# Side-chain replacements in a minibinder against a bacterial acetyltransferase

The target was a bacterial acetyltransferase of the CysE/LacA/LpxA/NodL family.

Target sequence: MRKVMSYRGLNPEIHESVFLADGCRVIGDVKIGEHSSVWFNTVIRGDVCPITIGEKTSVQDNSTLHVTHDTGPLKIGSNVTIGHAATLHACTVEDNVLIGMSATLLDHCVVEPWSIVAAGSLVKQGFRVPTGMLVAGVPAKVIRPITDDERKNIAESPENYVRYVAHYREGGYEGR

Starting binder: GEEEMQALLEKVQDNGGDSEAIVAAAEEVVRRAIAEGDEEKLRNLYAYVRYFATQAKNPEHRRRYEELMRALQ

The predicted pose of the binder on its target:
């Protein structure tokens, strides 16, 4: 099955270093920067608005990234960890963020740097996740500052995923 | 300390940072924490105060939170 597809003449621009795992789909006006990775069965669909993803960002297995026509691009920074089965729709995620597995981020929310969205949380439309904070719940609320260990994990996870990609490639799986 | 700030956080999320009582309480927590000098505690307080500043609609309250941020740096 084709991983990368055009939409009405809009072609994804994916840096050659990016890992594209089996079953993923990257469609349309999508830009993905150096050393980012798209894991198994993840859908990134930039058809009716653009999607941009920075460097060293992992979009982990079974995630859905989509946009809202005209007014809702999806903007994801660098050094972002997007956990398994996350749904990001028409939002902004700044650099150095952890999005917990199964979290849902709705239109026009903004996740500021050095923050954590807890697993399973719903970040409602327009909500701003403040720098340095953990948010959690349905709907998500600000819970507390992130700990020093959590800050370290945010910084290390991007490097871990670059290393994991290298391990897959050493084992003969290129992820192209 | 941080328990007091966490209680204030709940109030800020409900009312914003516009209450004089909330701002004054935050100022007292920060004053005591600076005297104690625990660096991790000060960093955590900075994060709370920064958030309160973004939530405050009253410009005078926002300015006071910003002064606390400077004191915590």
């Amino acid at each position: 099955m084709r991983k990368v597809m055009s939409y009405r003449g809009l072609n994804p621009e994916i840096h050659e270093s990016v890992f594209l795992a089996d079953g993923c789909r990257v469609i349309g006006d999508v830009k993905i920067g150096e050393h980012s990775s798209v894991w198994f069965n993840t859908v990134i669909r930039g058809d009716v608005c653009p999607i941009t993803i920075g460097e060293k960002t992992s979009v982990q297995d079974n995630s859905t990234l989509h946009v809202t026509h005209d007014t809702g691009p999806l903007k994801i920074g660098s050094n972002v960890t997007i956990g398994h089965a996350a749904t990001l729709h028409a939002c902004t995620v700044e650099d150095n963020v952890l999005i917990g597995m199964s979290a849902t981020l709705l239109d026009h929310c903004v996740v500021e740097p050095w923050s954590i969205v807890a697993a399973g949380s719903l970040v409602k439309q327009g909500f701003r996740v403040p720098t340095g904070m953990l948010v959690a719940g349905v709907p998500a609320k600000v819970i507390r500052p992130i700990t020093d260990d959590e800050r370290k994990n945010i910084a290390e996870s991007p490097e871990n995923y670059v290393r994991y990609v290298a391990h897959y490639r050493e084992g003969g799986y290129e992820g192209r | 300390g941080e328990e007091e700030m966490q209680a204030l956080l709940e109030k800020v999320q409900d009312n914003g940072g516009d209450s004089e009582a909330i701002v004054a309480a935050a100022e007292e927590v920060v004053r005591r924490a600076i005297a104690e000098g625990d660096e991790e505690k000060l960093r955590n307080l900075y994060a709370y105060v920064r958030y309160f500043a973004t939530q405050a609609k009253n410009p005078e309250h926002r300015r006071r939170y910003e002064e606390l941020m400077r004191a915590l740096q």

All structures and binding effects described here were predicted by a model, and none was measured in an experiment.

## Glu40Gln and Tyr51Phe

The first candidate made two replacements in helix 3 of the starting binder, which served as the reference, the best design so far. Glu40 lay against the target's Asp148, bringing like charges together, while Tyr51 rested on the target's Pro130 and Val142.

The candidate ranked about level with the reference and was not kept. Gln40 still touched Asp148, without the charge conflict, and Phe51 made the same contacts as tyrosine, although the binder's Arg50 stopped packing against the target's Thr131. The tyrosine hydroxyl seemed dispensable, unless the two replacements offset each other.

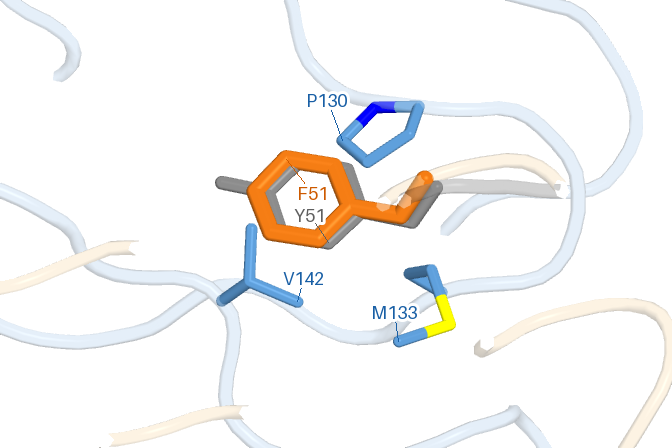
Tyr51Phe beside the target's Pro130, Met133 and Val142, with the old side chain in gray, the new one in orange and target residues in blue. Here and below, any dashes link polar atoms that lie close in one sampled model; only those that persist from model to model count as bonds in the text.

## Arg50Leu

Arg50, in helix 3, formed a salt bridge with the target's Glu112 and both hydrogen-bonded to and lay against its Thr131.

Leucine here was predicted to impair binding severely. It only grazed Thr131, and the polar interactions were gone. A hydrocarbon side chain can neither pair with a carboxylate nor donate a hydrogen bond, which probably explained the loss.

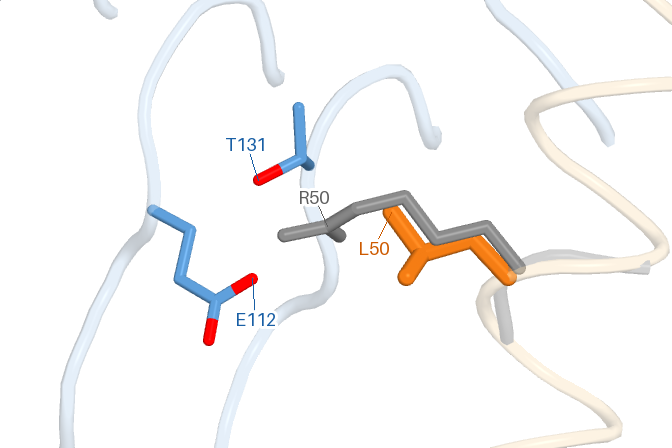
Arg50Leu with the target's Glu112 and Thr131.

## Tyr48Trp

Tyr48, also in helix 3, sat against the target's Met133 and Pro145.

With tryptophan, the candidate ranked worse. The larger ring kept those contacts and reached the target's Arg144, but the binder's Gln13 no longer packed against the target's Val142. The extra bulk may have disturbed the seating of helix 1.

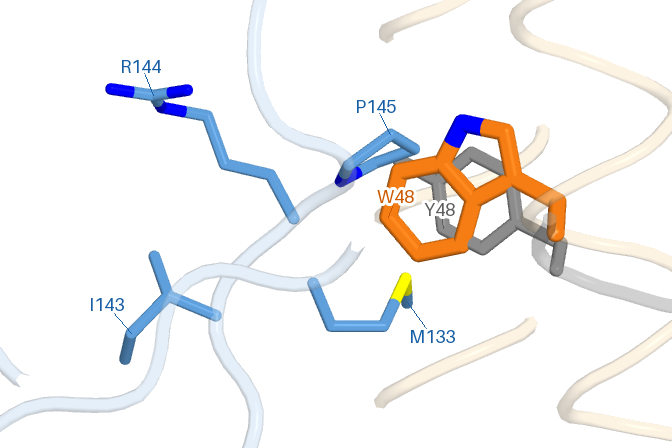
Tyr48Trp with the target's Met133, Ile143, Arg144 and Pro145.

## Leu9Gly and Tyr48Asn

Leu9, in helix 1, touched the target's Val142. It was replaced together with Tyr48, the ring lying on the target's Met133 and Pro145.

By the model, this candidate was far less likely to bind. It could not be placed reliably on the target, so its contacts were unknown. Both replacements removed nonpolar surface, and glycine also tends to destabilize helices, but their separate contributions could not be distinguished.

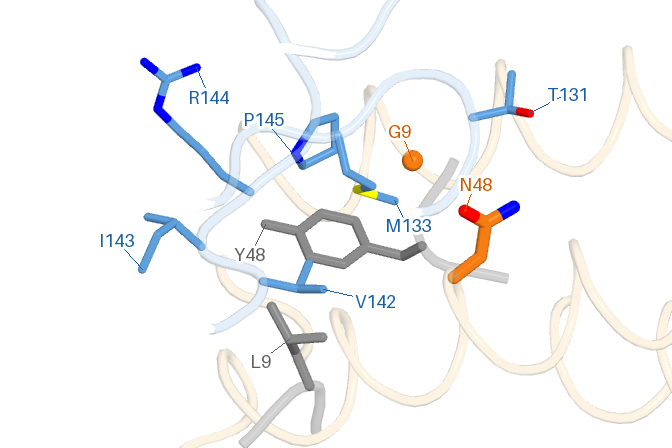
Leu9Gly and Tyr48Asn with the target's Thr131, Met133 and Val142 to Pro145.

## Glu40Lys and Leu42Lys

This candidate reversed the charge of Glu40, next to the target's Asp148, and replaced Leu42, a helix 3 residue with no stable target contact.

Predicted binding was essentially unchanged, and neither replacement was kept. Lys40 formed a salt bridge with Asp148, while Lys42 made no lasting contact. The binder's Tyr51 reached the target's Met133, but its Asn44 left the target's Pro145. These gains and losses may have cancelled.

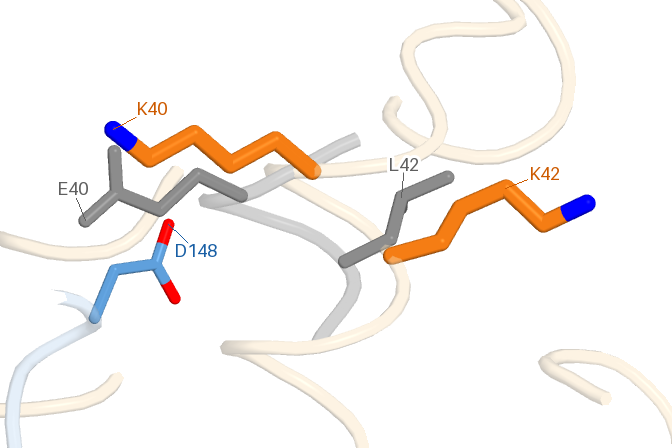
Glu40Lys and Leu42Lys with the target's Asp148.

## Gln6Met

Gln6, in helix 1, hydrogen-bonded to the backbone of the target's Ile143.

Methionine left the ranking about where it was. Met6 had no consistent contact, while the binder's Arg50 gained a hydrogen bond to the backbone of the target's Thr131. The bond made by Gln6 therefore appeared inessential, and the reference stayed.

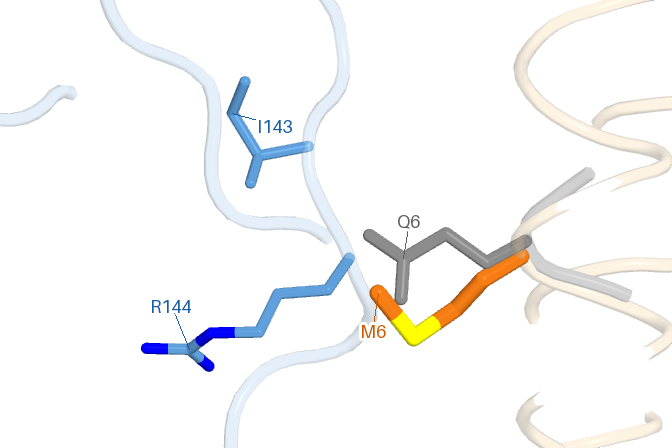
Gln6Met with the target's Ile143 and Arg144.

## Glu40Lys and Thr54Ser

The charge reversal beside the target's Asp148 was next paired with a replacement of Thr54, a helix 3 residue that did not reliably touch the target.

The candidate was about as likely to bind as the reference, by the model, and was set aside. This time Lys40 only brushed Asp148, and Ser54 made no stable contact. The binder's Arg50 gained the backbone hydrogen bond to the target's Thr131, and its Asn44 again left the target's Pro145. Placing opposite charges near each other did not guarantee a salt bridge.

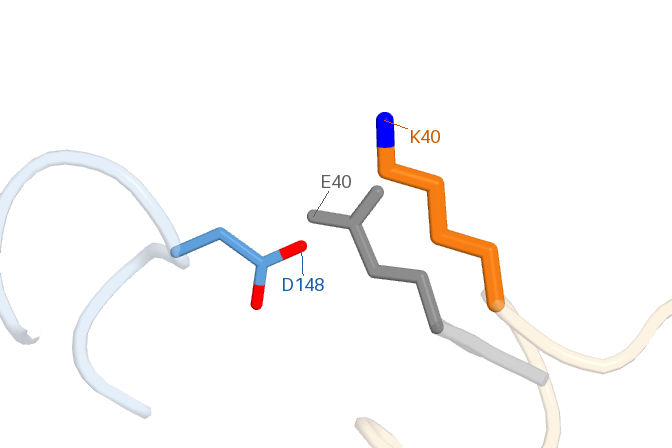
Glu40Lys with the target's Asp148.

## Lys41Leu

Lys41, in helix 3, had no persistent contact with the target.

Leucine was predicted to improve binding, and this candidate became the reference. Leu41 did not engage the target either. The binder's Arg50 gained the backbone hydrogen bond to the target's Thr131, but that bond had also appeared in candidates that ranked no better. The contacts thus left the gain unexplained, though an effect on the binder's own fold was possible.

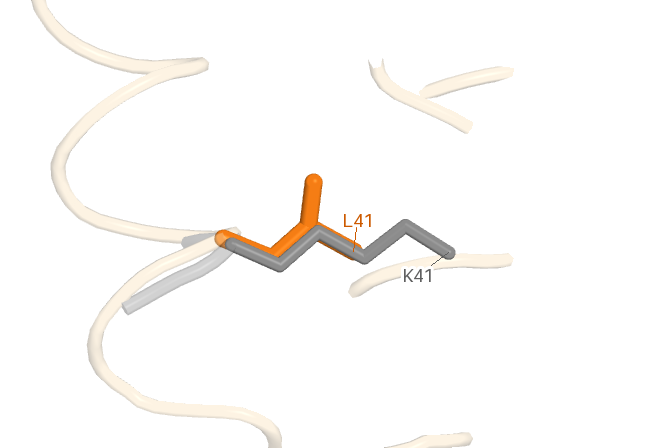
Lys41Leu, with no target residue close enough to be drawn.

## Ala47Leu

Ala47, in helix 3, touched the target's Pro145 with its methyl group.

The candidate ranked better than the Leu41 reference and took its place. Leu47 kept the Pro145 contact and extended to the target's Gly132. Meanwhile, the binder's Gln6 lost its hydrogen bond to the target's Ile143, and its Arg50 lost its packing and backbone hydrogen bond at the target's Thr131. Filling space that alanine had left open apparently outweighed these losses.

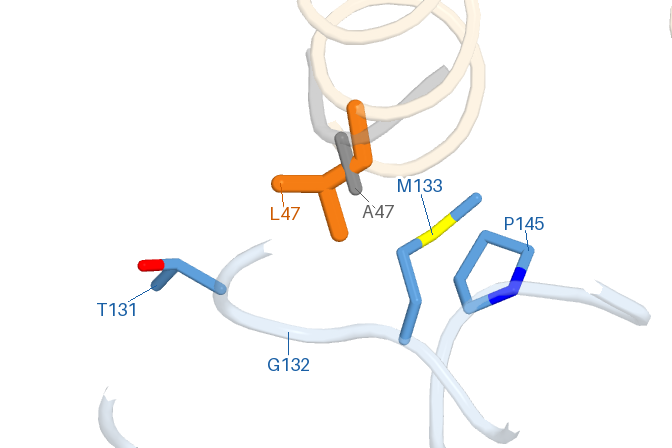
Ala47Leu with the target's Thr131, Gly132, Met133 and Pro145.

## Ala25Gly and Glu40Lys

Ala25, in helix 2, made no stable target contact, and Glu40 still lay near the like charge of the target's Asp148.

Replacing both made the binder more likely to bind, by the model, and the pair joined Leu41 and Leu47 in the reference. Lys40 formed a salt bridge with Asp148, while Gly25 had no lasting contact. Turning repulsion into attraction was a plausible contribution. However, Lys40 had brought no gain in earlier combinations and Gly25 was never tested alone, so neither could be given the credit.

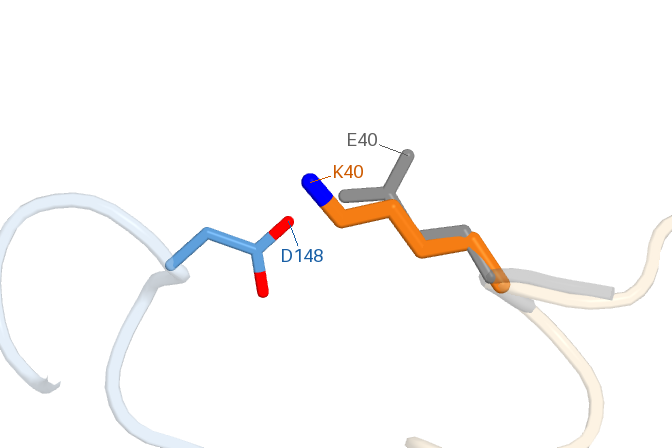
Glu40Lys with the target's Asp148.

## Arg50Lys

In the current reference, the binder's Arg50 only skimmed the target's Thr131.

Lysine had little predicted effect on binding and was not adopted. Lys50 made no consistent contact. Unlike leucine earlier, it preserved the positive charge, and it replaced an arginine that had already largely disengaged. Either difference could have explained the tolerance.

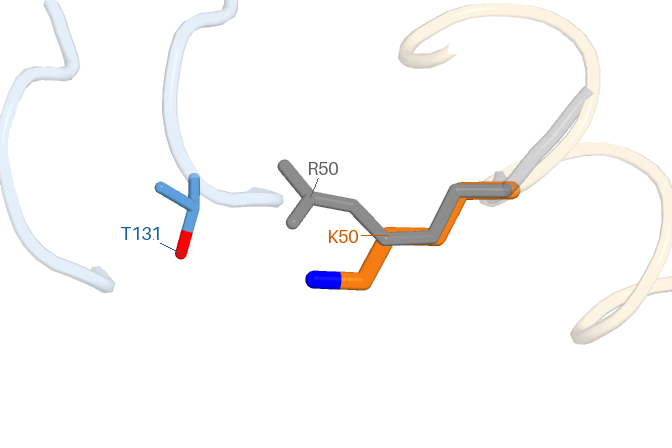
Arg50Lys with the target's Thr131.

## Leu9Val and Tyr51Ile

The binder's Leu9 now lay against the target's Val142 and Ile143, and its Tyr51 covered the target's Pro130 and Val142.

This candidate ranked far worse. Val9 retained Val142 but lost Ile143, whereas Ile51 kept the contacts of tyrosine and added the target's Met133. Both new residues are smaller and β-branched, so they may have fitted less snugly around Val142 and suited their helices less well. Neither was tested alone.

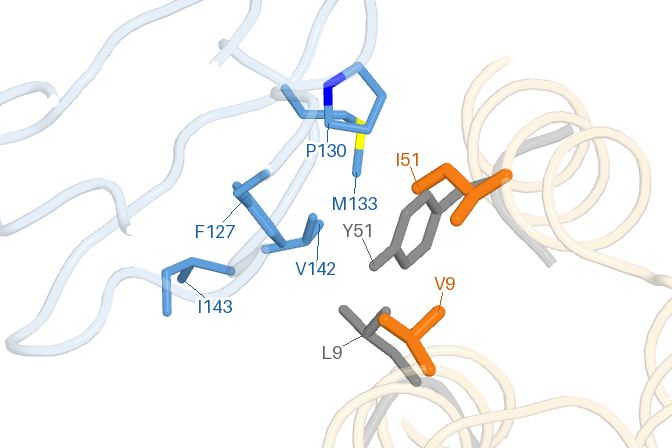
Leu9Val and Tyr51Ile with the target's Phe127, Pro130, Met133, Val142 and Ile143.

## Leu47Ala

The binder's Leu47, which by now touched the target's Gly132, Met133 and Pro145, was returned to alanine.

The reversal was predicted to impair binding, so leucine stayed. Ala47 reached only Pro145. Tested alone in both directions, this position gave good evidence that the model favored the larger side chain, probably because it covered more of the patch.

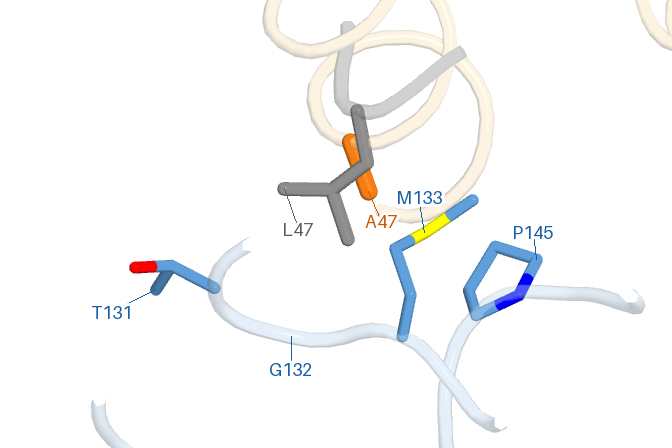
Leu47Ala with the target's Thr131, Gly132, Met133 and Pro145.

## Asn58Asp

Asn58 sat in a binder loop, without stable target contact.

With aspartate, the candidate ranked much like the reference and was not kept. Asp58 also stayed clear of the target, so its charge presumably had little to act on.

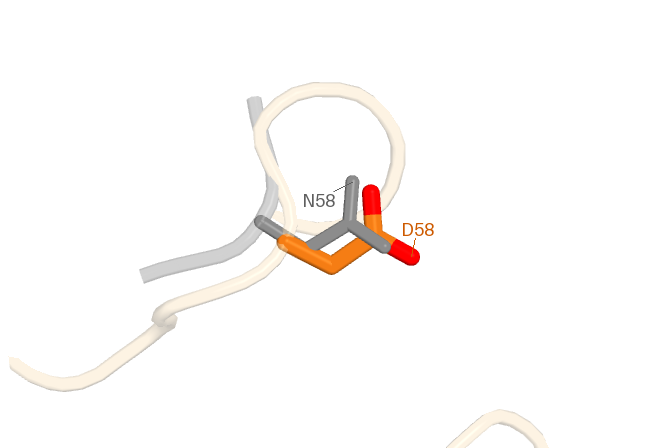
Asn58Asp, with no target residue near enough to be drawn.

## Ile34Val

Ile34, in helix 2, had no regular contact with the target.

Valine was predicted neither to improve nor to impair binding, and isoleucine remained. Val34 likewise lay outside the interface, and the fold seemed to tolerate the slightly smaller side chain.

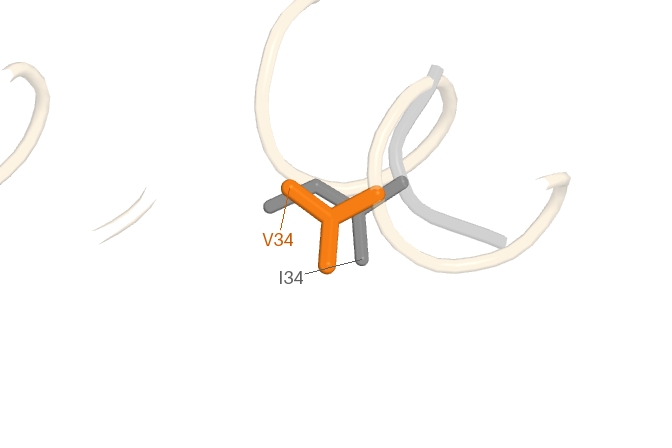
Ile34Val, with no target residue within drawing range.

## Ala24Ser

Ala24, another helix 2 residue, did not steadily touch the target.

The ranking held about even, leaving the reference unchanged. Ser24 found no lasting partner on the target, consistent with a small change away from the interface mattering little.

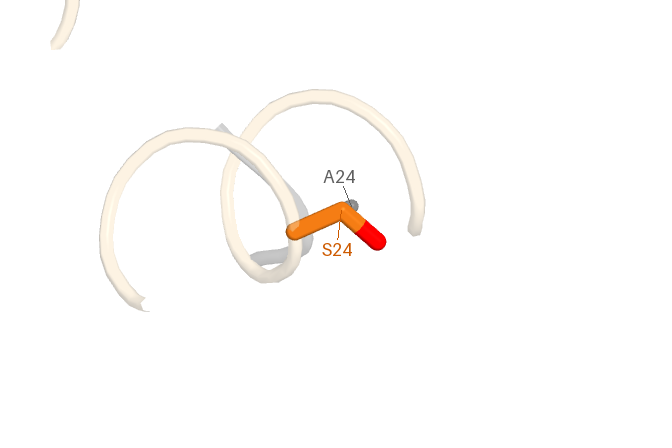
Ala24Ser, with no target residue close enough to be shown.

## The final design

The best design overall carried Ala25Gly, Glu40Lys, Lys41Leu and Ala47Leu. It ranked far better than the starting binder, and its interface was predicted with confidence.

Final binder: GEEEMQALLEKVQDNGGDSEAIVAGAEEVVRRAIAEGDEKLLRNLYLYVRYFATQAKNPEHRRRYEELMRALQ

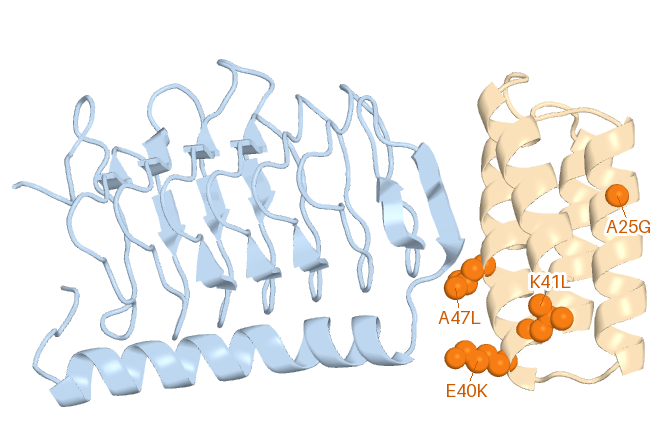
The whole final complex, with the target in pale blue, the binder in pale orange and the side chains that differ from the start as orange spheres.

## What the target wanted from a binder

The predictions favored nonpolar coverage of the target's Val142, Ile143 and Pro145, in strands, and of the neighboring Pro130, Gly132 and Met133. The binder's Leu9, Leu47, Tyr48 and Tyr51 supplied it, with Asn44 also resting on Pro145. The clearest preference was for leucine over alanine at position 47. Tyrosine was preferred to tryptophan at 48, and an aromatic ring seemed suitable at 51, with or without its hydroxyl.

Polar contacts completed the modelled interface. The binder's Gln13 lay against the target's Lys141 and Val142 and hydrogen-bonded to the Val142 backbone, while its Asp14 paired with Lys141; neither position was varied. The binder's Lys40 paired with the target's Asp148, although it was favored only in the candidate that also introduced Gly25. Leu41 was favored without a direct contact.

The predictions argued against leucine at binder position 50 while its arginine was engaged with the target, and against extra bulk at 48. Above all, they disfavored shrinking Leu9 together with either Tyr48 or Tyr51.